Designing a minibinder against a Streptomyces OmpR/PhoB-type domain

The target is an OmpR/PhoB-type domain-containing protein from Streptomyces, and the sequence used may be a single domain of it.

Target sequence: MRYAILGITQAEDDQGTVIPVGGPHVRALLTALALRPGRVTAPETSIDEVWSDAPPQDAPAALQALVGRLRRTVGRDAIVSAPGGYRLTATEDDVDLFVFERLVREGTTALDRGDPATPATPPPPATPPPPQHPNPQTAPATSAPASHPS

Starting minibinder: MARRRRGNPPLTRAELREILREFQRLLALFRDRLPAYARGGEDGVDHYRRAFRLYQIAQYQVERIQRILRRR

Structure prediction before any mutation:
């Protein structure tokens, strides 16, 4: 199982078939777990990353329900209950963000080896501006409810 | 005195084009996802900032390679 968290979060099976993850909170939970592949994520961390400043009244119960929905989507064995929280069964090579980060690093290193006169990377960007992306095509009000199954 | 102080020899044009192609492929993948990523990131998750930084670094490397190739 591979996980795409760059953009709208989805999963992909070993045959390359896209598995849509329905519901913005279920996608946020998968993203939170995939940011720490193979490591236990505390329930408080998952709650903060799923709901931010608007947690439901019984956030622990809501989290358990989201874990159940996520397990039905990506497989029971993909999400492990462990002391201290939940763990996604994955390595960094299973998550597109970390694959992309590795490829950027490796490509940058190759360029630096051959062109030392040019700065290796840009100066650290200023804190990214608030996303300028009120793009209505890619920012649905409810975060793409099960759109595009095909 | 050559410009290659303490470094490997300069990359060939073929090597530069190969690296350019890889960065351009990564930019295309990320560009299609950046607007949704910016929205779905929420303030409580740091991965938007990390992904945006990676996108900026990749853009910089493409521009850098293109400048080198234009200078011959």
């Amino acid at each position: 199982m591979r996980y795409a968290i760059l953009g709208i979060t989805q999963a992909e099976d070993d045959q390359g078939t896209v598995i849509p993850v329905g519901g913005p909170h279920v996608r946020a939970l998968l993203t939170a777990l995939a940011l720490r592949p193979g490591r236990v994520t505390a329930p408080e961390t998952s709650i903060d990353e799923v709901w931010s400043d608007a947690p439901p009244q019984d956030a622990p119960a809501a989290l358990q329900a989201l874990v159940g929905r996520l397990r039905r989507t990506v497989g029971r064995d993909a999400i492990v209950s462990a002391p201290g929280g939940y763990r996604l069964t994955a390595t960094e090579d299973d998550v597109d963000l970390f694959v992309f980060e590795r490829l950027v690093r490796e490509g940058t290193t190759a360029l630096d080896r051959g062109d030392p006169a040019t700065p290796a990377t840009p100066p650290p960007p200023a804190t990214p501006p608030p996303p300028q992306h009120p793009n209505p095509q890619t920012a649905p009000a409810t975060s793409a409810p099960a759109s595009h199954p095909s | 005195m050559a410009r290659r102080r303490r470094g490997n020899p300069p990359l060939t044009r073929a090597e530069l084009r190969e690296i350019l192609r890889e960065f351009q492929r990564l930019l295309a993948l990320f560009r299609d996802r950046l607007p949704a990523y910016a929205r779905g990131g929420e303030d409580g998750v740091d991965h938007y900032r990390r992904a945006f930084r990676l996108y900026q670094i990749a853009q910089y490397q493409v521009e850098r390679i293109q400048r080198i190739l234009r200078r011959r």

Every structure and outcome here comes from computational prediction, and no binding has been measured.

The first variant, P10G, changes a proline in the binder's N-terminal loop that only grazes the target's G114. It is predicted to bind about as well as the starting design, which remains the baseline. Glycine grazes the same residue. The pose shifts, so that the binder's L11 gains a backbone hydrogen bond with the target's G114 while the binder's I19 leaves the target's L111. These gains and losses may cancel.

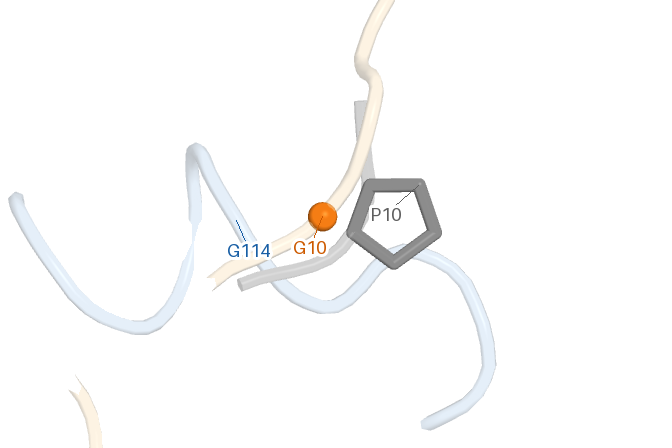
P10G beside the target's G114, with the old side chain in gray, the new one in orange and target residues in blue. Dashes in these pictures mark polar contacts in a single prediction; the description keeps to bonds found in a majority of the models.

Q61R alters the binder's second helix, where the glutamine rests against the target's L111 and hydrogen bonds to the backbone of its A120. The variant comes out far behind in the prediction and is dropped. No reliable complex is modelled, so there are no new contacts to read. Arginine is longer than glutamine and charged, and it probably fits poorly in a spot so close to a hydrophobic side chain.

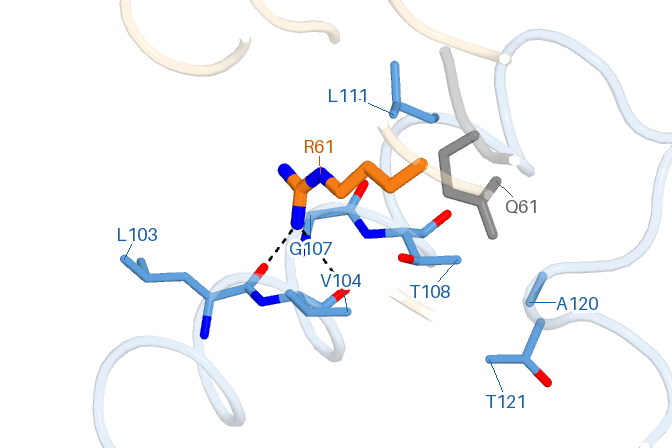
Q61R among the target's T108, L111 and A120.

A36I enlarges an alanine in the first helix that touches the target's G7 and I8. The change is computed to be favorable, and this variant becomes the baseline. Isoleucine lies against the target's G7, and in the adjusted pose the binder's H47 reaches the target's I5. A bigger nonpolar group may cover this loop more fully, since glycine leaves room for a neighbor to approach. The contacts do not settle the matter, because the binder's I19 loses the target's L111 and the binder's D43 moves near a like charge, the target's E49.

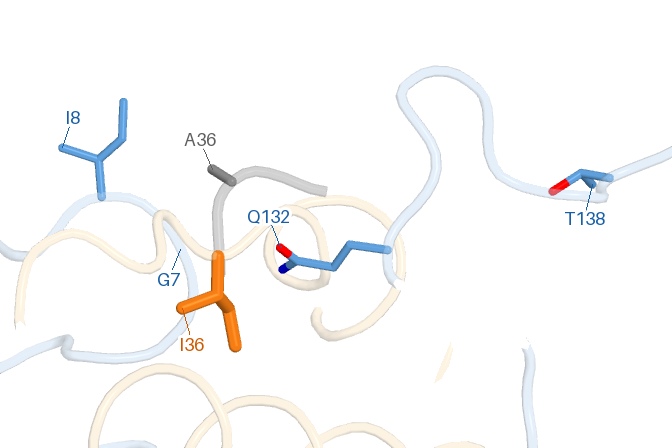
A36I next to the target's G7 and I8.

In L26M, the residue replaced is a first-helix leucine seated on F100 and L103 of a target helix. This variant is predicted to bind worse, so the leucine stays. Methionine meets the same partners, although the pose moves and the second helix picks up contacts with the target's proline-rich tail. A likely explanation is shape: branched leucine may fill this hydrophobic patch more snugly than a slender, flexible methionine.

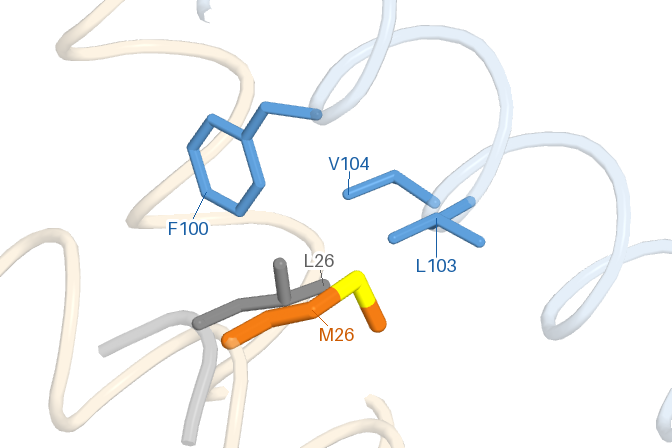
L26M against the target's F100, L103 and V104.

R64Y replaces a well-connected arginine in the second helix. In the baseline it lies along the target's L111 and T118, forms salt bridges with D112 and D115, and hydrogen bonds to the D115 backbone. The prediction puts the variant far behind, and it is not kept. The binder finds no dependable placement. Tyrosine cannot form salt bridges, and its stiff ring is unlikely to reproduce arginine's reach and hydrogen bonding.

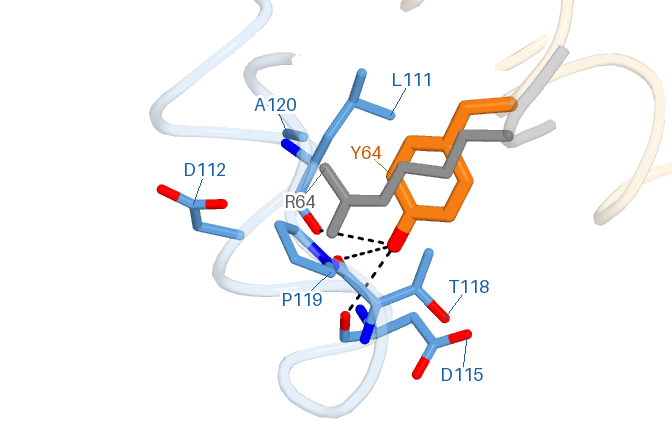
R64Y near the target's L111, D112, D115 and T118.

L26D puts an aspartate where the binder's leucine meets the target's F100 and L103. The change is computed to be highly unfavorable, and the baseline stands. The model cannot settle on a bound arrangement. Burying a carboxylate against nonpolar residues means stripping away its water with nothing to compensate. Taken with the milder setback from methionine, this suggests that the position needs both hydrophobicity and a suitable shape.

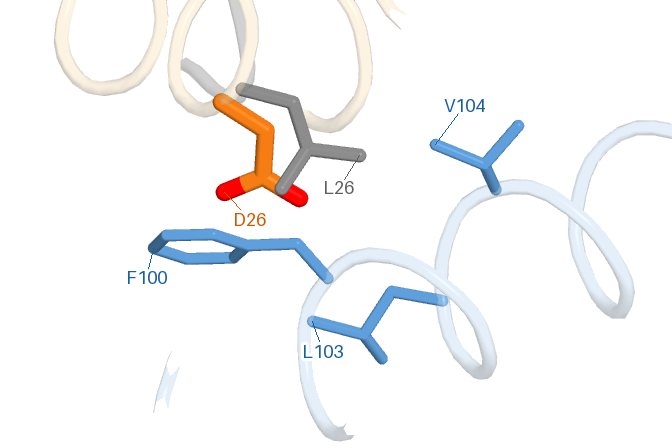
L26D laid onto the earlier design's pose, beside the target's F100, L103 and V104.

Toward the end of the second helix, I65H changes an isoleucine that leans on the target's L111. The variant is predicted to bind much worse and is set aside. It yields no trustworthy pose. Histidine's flat, polar ring is probably a poor substitute for an aliphatic side chain against leucine. A residue can matter a great deal even when its contact looks modest.

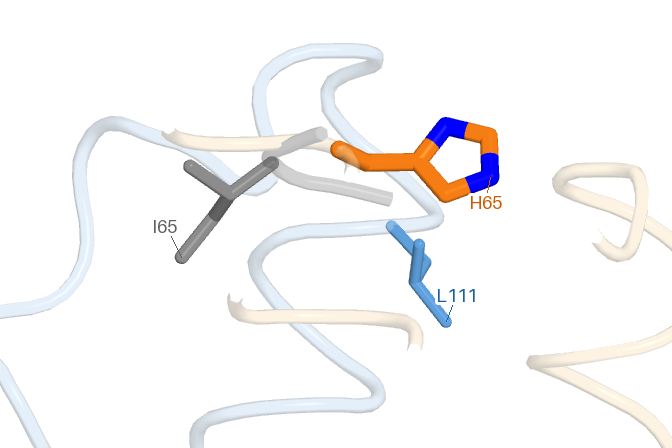
I65H beside the target's L111.

R64Q returns to the arginine that pairs with the target's D112 and D115 and lies on its L111 and T118. This variant falls far behind the baseline in the prediction, so arginine is retained. Again the placement is too uncertain to interpret. Glutamine can donate hydrogen bonds, but it is shorter and neutral, and polarity alone appears insufficient at this acidic site.

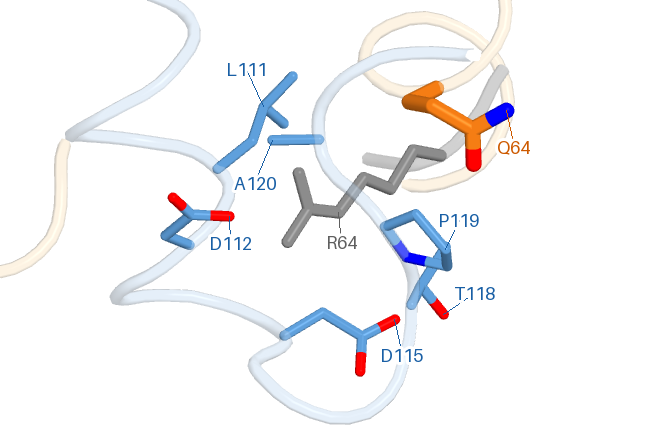
R64Q with the target's L111, D112, D115 and T118.

R64H tries histidine in place of the same arginine, with its salt bridges to the target's D112 and D115. It is computed to be strongly unfavorable and is discarded. No convincing complex emerges. Although often grouped with the basic residues, histidine is mostly uncharged at neutral pH and is probably too short to span the groups that arginine reaches.

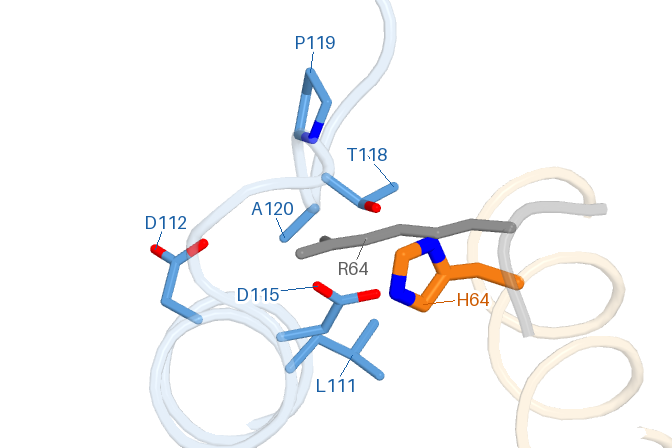
R64H with the target's L111, D112, D115 and T118.

L29Y changes a first-helix leucine that has no consistent contact with the target. The variant is predicted to bind better and becomes the new baseline, now carrying A36I and L29Y. Tyrosine touches the target's L6 and D96, along with S143, A144 and P145 in the tail, and it hydrogen bonds to D96. The large ring with its polar tip seems to bridge a gap that leucine could not. The accompanying shift may help too, as it returns the binder's I19 to the target's L111 and separates the binder's D43 from the target's E49.

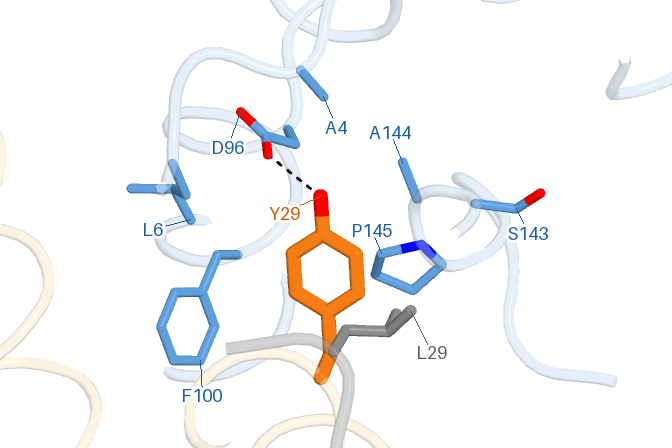
L29Y among the target's L6, D96, S143, A144 and P145.

R50T shortens a second-helix arginine that rests on the target's L97 and forms a salt bridge with its E101. The prediction leaves this variant level with the baseline, and it is not adopted. Threonine just brushes L97 and the salt bridge is gone, while small contacts appear elsewhere, including a hydrogen bond from the binder's Q61 to the target's T121. Either these compensate, or the bridge contributes little, as is common when charges remain exposed to water.

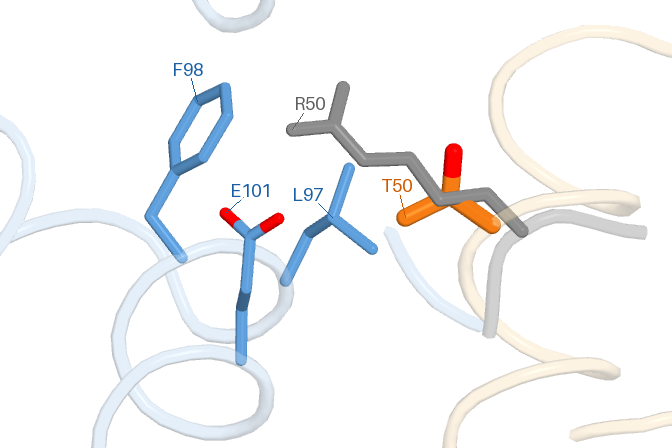
R50T near the target's L97, F98 and E101.

R5Y changes an arginine in the binder's N-terminal loop that makes no lasting contact with the target. It is computed to be roughly neutral, and the baseline is unchanged. The pose shifts and tyrosine comes to rest on the target's A110. A small contact made from a presumably mobile loop may barely repay the cost of holding that loop still.

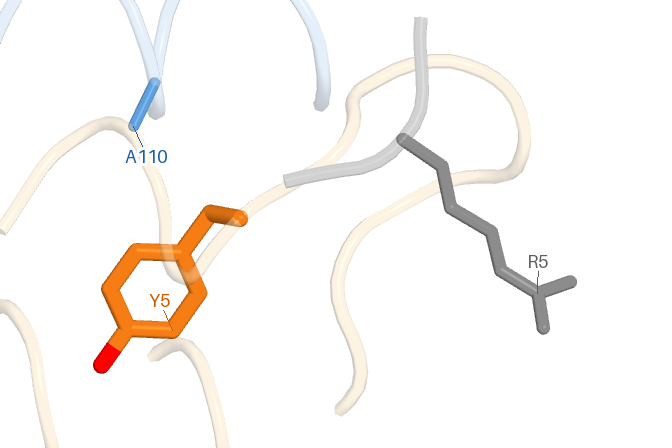
R5Y beside the target's A110, with the old binder laid onto the new pose.

Y29M replaces the recently added tyrosine, which hydrogen bonds to the target's D96 and touches its L6 and the S143 to P145 stretch. The variant is predicted to bind far worse, so tyrosine stays. Methionine gives up those partners and lies on the target's F100 instead. In the altered pose the binder's I36 loses the target's G7, and the binder's D43 again approaches the target's E49. Since tyrosine outperforms both leucine and methionine in the model, this position seems to need more than hydrophobicity, though the roles of the ring and the hydroxyl cannot be separated.

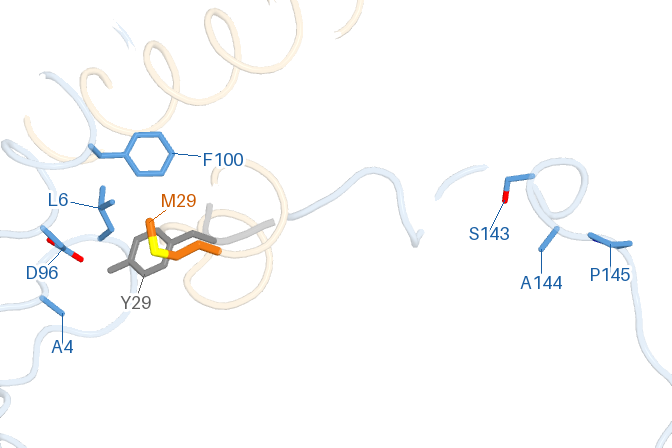
Y29M among the target's L6, D96, F100, S143, A144 and P145.

R53L swaps a second-helix arginine that has no regular partner on the target. The variant comes out neither ahead nor behind in the prediction and is not carried forward. Leucine finds no partner either, and a shift in pose takes the binder's Y48 off the target's P131. With neither side chain engaged, their different chemistry probably has little to act on.

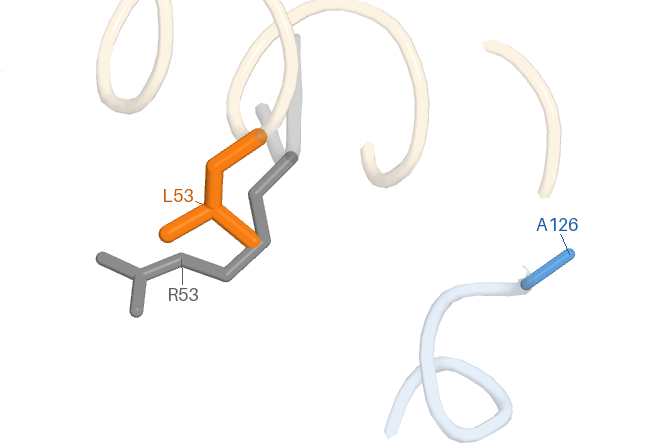
R53L near the target's A126.

R64K keeps the positive charge at position 64. In the current baseline, the arginine forms salt bridges with the target's D112 and D115, lies against its L111 and hydrogen bonds to the L111 backbone. The change is computed to be very unfavorable, and arginine remains. Lysine touches the target's L111, D115 and T118 and keeps the bridge to D112, but it loses the D115 bridge and the backbone hydrogen bond. The binder's I19 and H47 also lose contacts as the pose moves. Considered alongside tyrosine, glutamine and histidine, this suggests that charge is only part of the requirement. Arginine's broad guanidinium group can engage several acceptors at once in a way that lysine's compact amine seems unable to match.

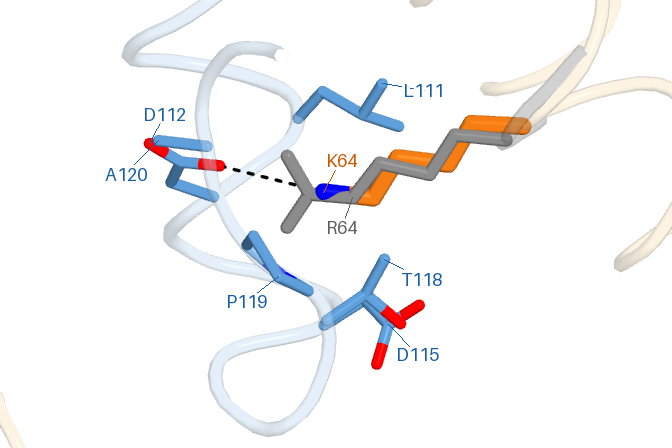
R64K with the target's L111, D112, D115 and T118.

Y37M changes a first-helix tyrosine that lies against the target's G7. The variant comes out ahead in the prediction, and Y37M joins A36I and L29Y in the baseline. Methionine settles on the target's L6. As the pose adjusts, the binder's F30 also meets L6 and the binder's Q61 hydrogen bonds to the target's T108, although the binder's L54 leaves the target's F100. A flexible nonpolar chain may follow this loop more closely than a bulky ring does.

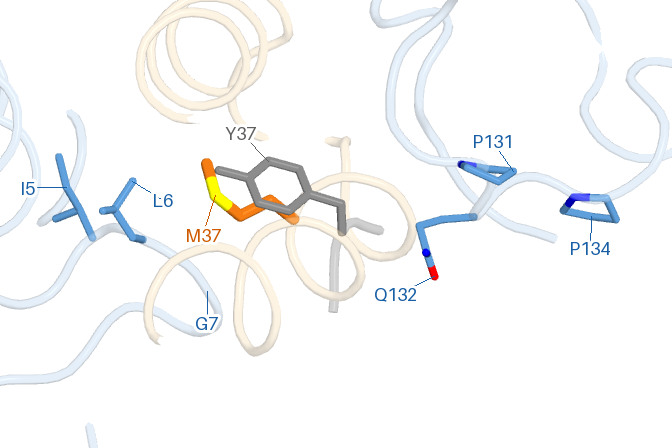
Y37M beside the target's I5, L6 and G7.

P35R replaces a proline in the first helix that makes only glancing contact with the target's Q132. This variant is predicted to bind better and takes over as the baseline. The arginine has no stable partner, so its own contacts do not explain the gain. Proline constrains a helix and lacks a backbone hydrogen bond donor, and removing it may let the binder seat differently. The binder's F30, A51 and L54 gain contacts with the target's D96, L6 and F100, respectively. Meanwhile the binder's Y29 loses its contact with L6 and its hydrogen bond to D96, so that bond appears dispensable in this pose.

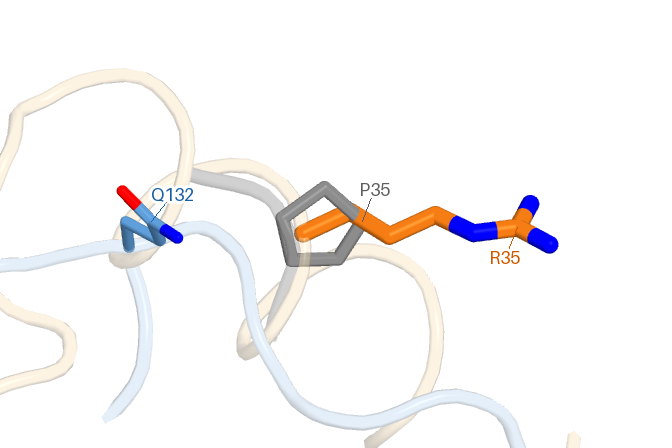
P35R near the target's Q132.

Y60D changes a second-helix tyrosine that lies on the target's P122 and P123. Predicted binding is about the same, and the baseline keeps its tyrosine. Aspartate still touches P123, and in the shifted pose the binder's Q56 loses the target's P125 while the binder's N8 hydrogen bonds to the backbone of the target's R113. Aromatic rings often stack well on proline, but tolerance of so drastic a swap suggests that this contact with the tail adds little.

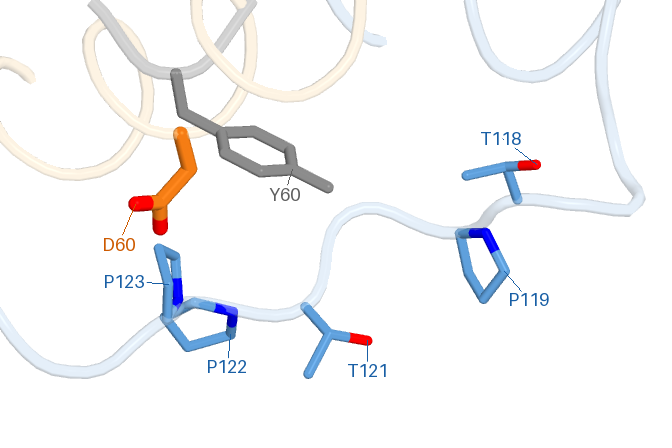
Y60D beside the target's P122 and P123.

R25A trims a first-helix arginine with no persistent target contact. The change is computed to make little difference and is not kept. Alanine only skims the target's P145, and the binder's R50 gains a contact with the target's F98. The position seems peripheral, and both residues are comfortable in a helix.

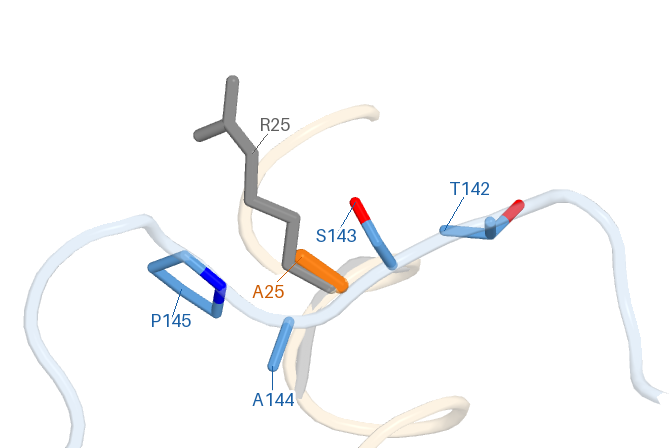
R25A near the target's S143, A144 and P145, with the old binder laid onto the new pose.

The best design overall carries L29Y, P35R, A36I and Y37M, all in the first helix. It is predicted to bind far better than the starting design, and its interface is modelled with confidence.

Final sequence: MARRRRGNPPLTRAELREILREFQRLLAYFRDRLRIMARGGEDGVDHYRRAFRLYQIAQYQVERIQRILRRR

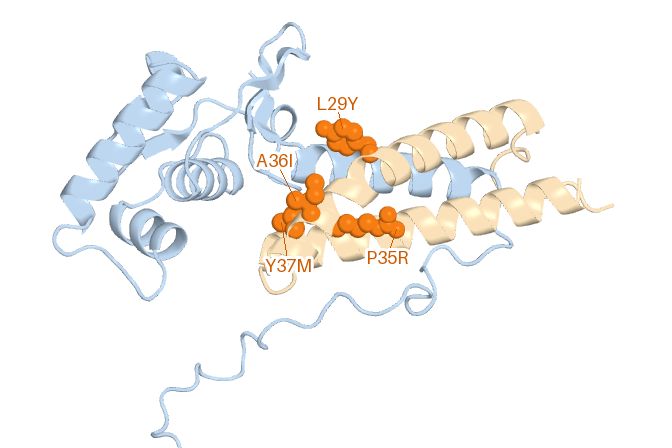
The whole final complex, with the target in pale blue, the binder in pale orange and the side chains that differ from the start as orange spheres.

The predictions favor a binder that covers the hydrophobic face of the target helix bearing F100, L103, V104 and L111. The binder's F23, L26, F30, L54, I57 and I65 supply much of that cover, and of these only 26 and 65 are tested. Leucine is preferred at 26 over methionine and especially aspartate, and isoleucine at 65 over histidine. Nearby, binder position 61 favors glutamine over arginine. Position 64, facing the target's D112 and D115, favors arginine over every alternative tried, including lysine.

Around the target's L6 to I8 loop, the predictions favor nonpolar side chains that fit closely, with isoleucine at binder position 36 and methionine at 37. They also favor tyrosine at 29 and arginine over proline at 35, the latter probably for its effect on the helix. Binder positions 5, 10, 25, 50, 53 and 60 tolerate the changes tried without a clear gain. What the predictions advise against is putting charged or polar groups on the hydrophobic face, and assuming that a similar side chain can stand in for one that already fits.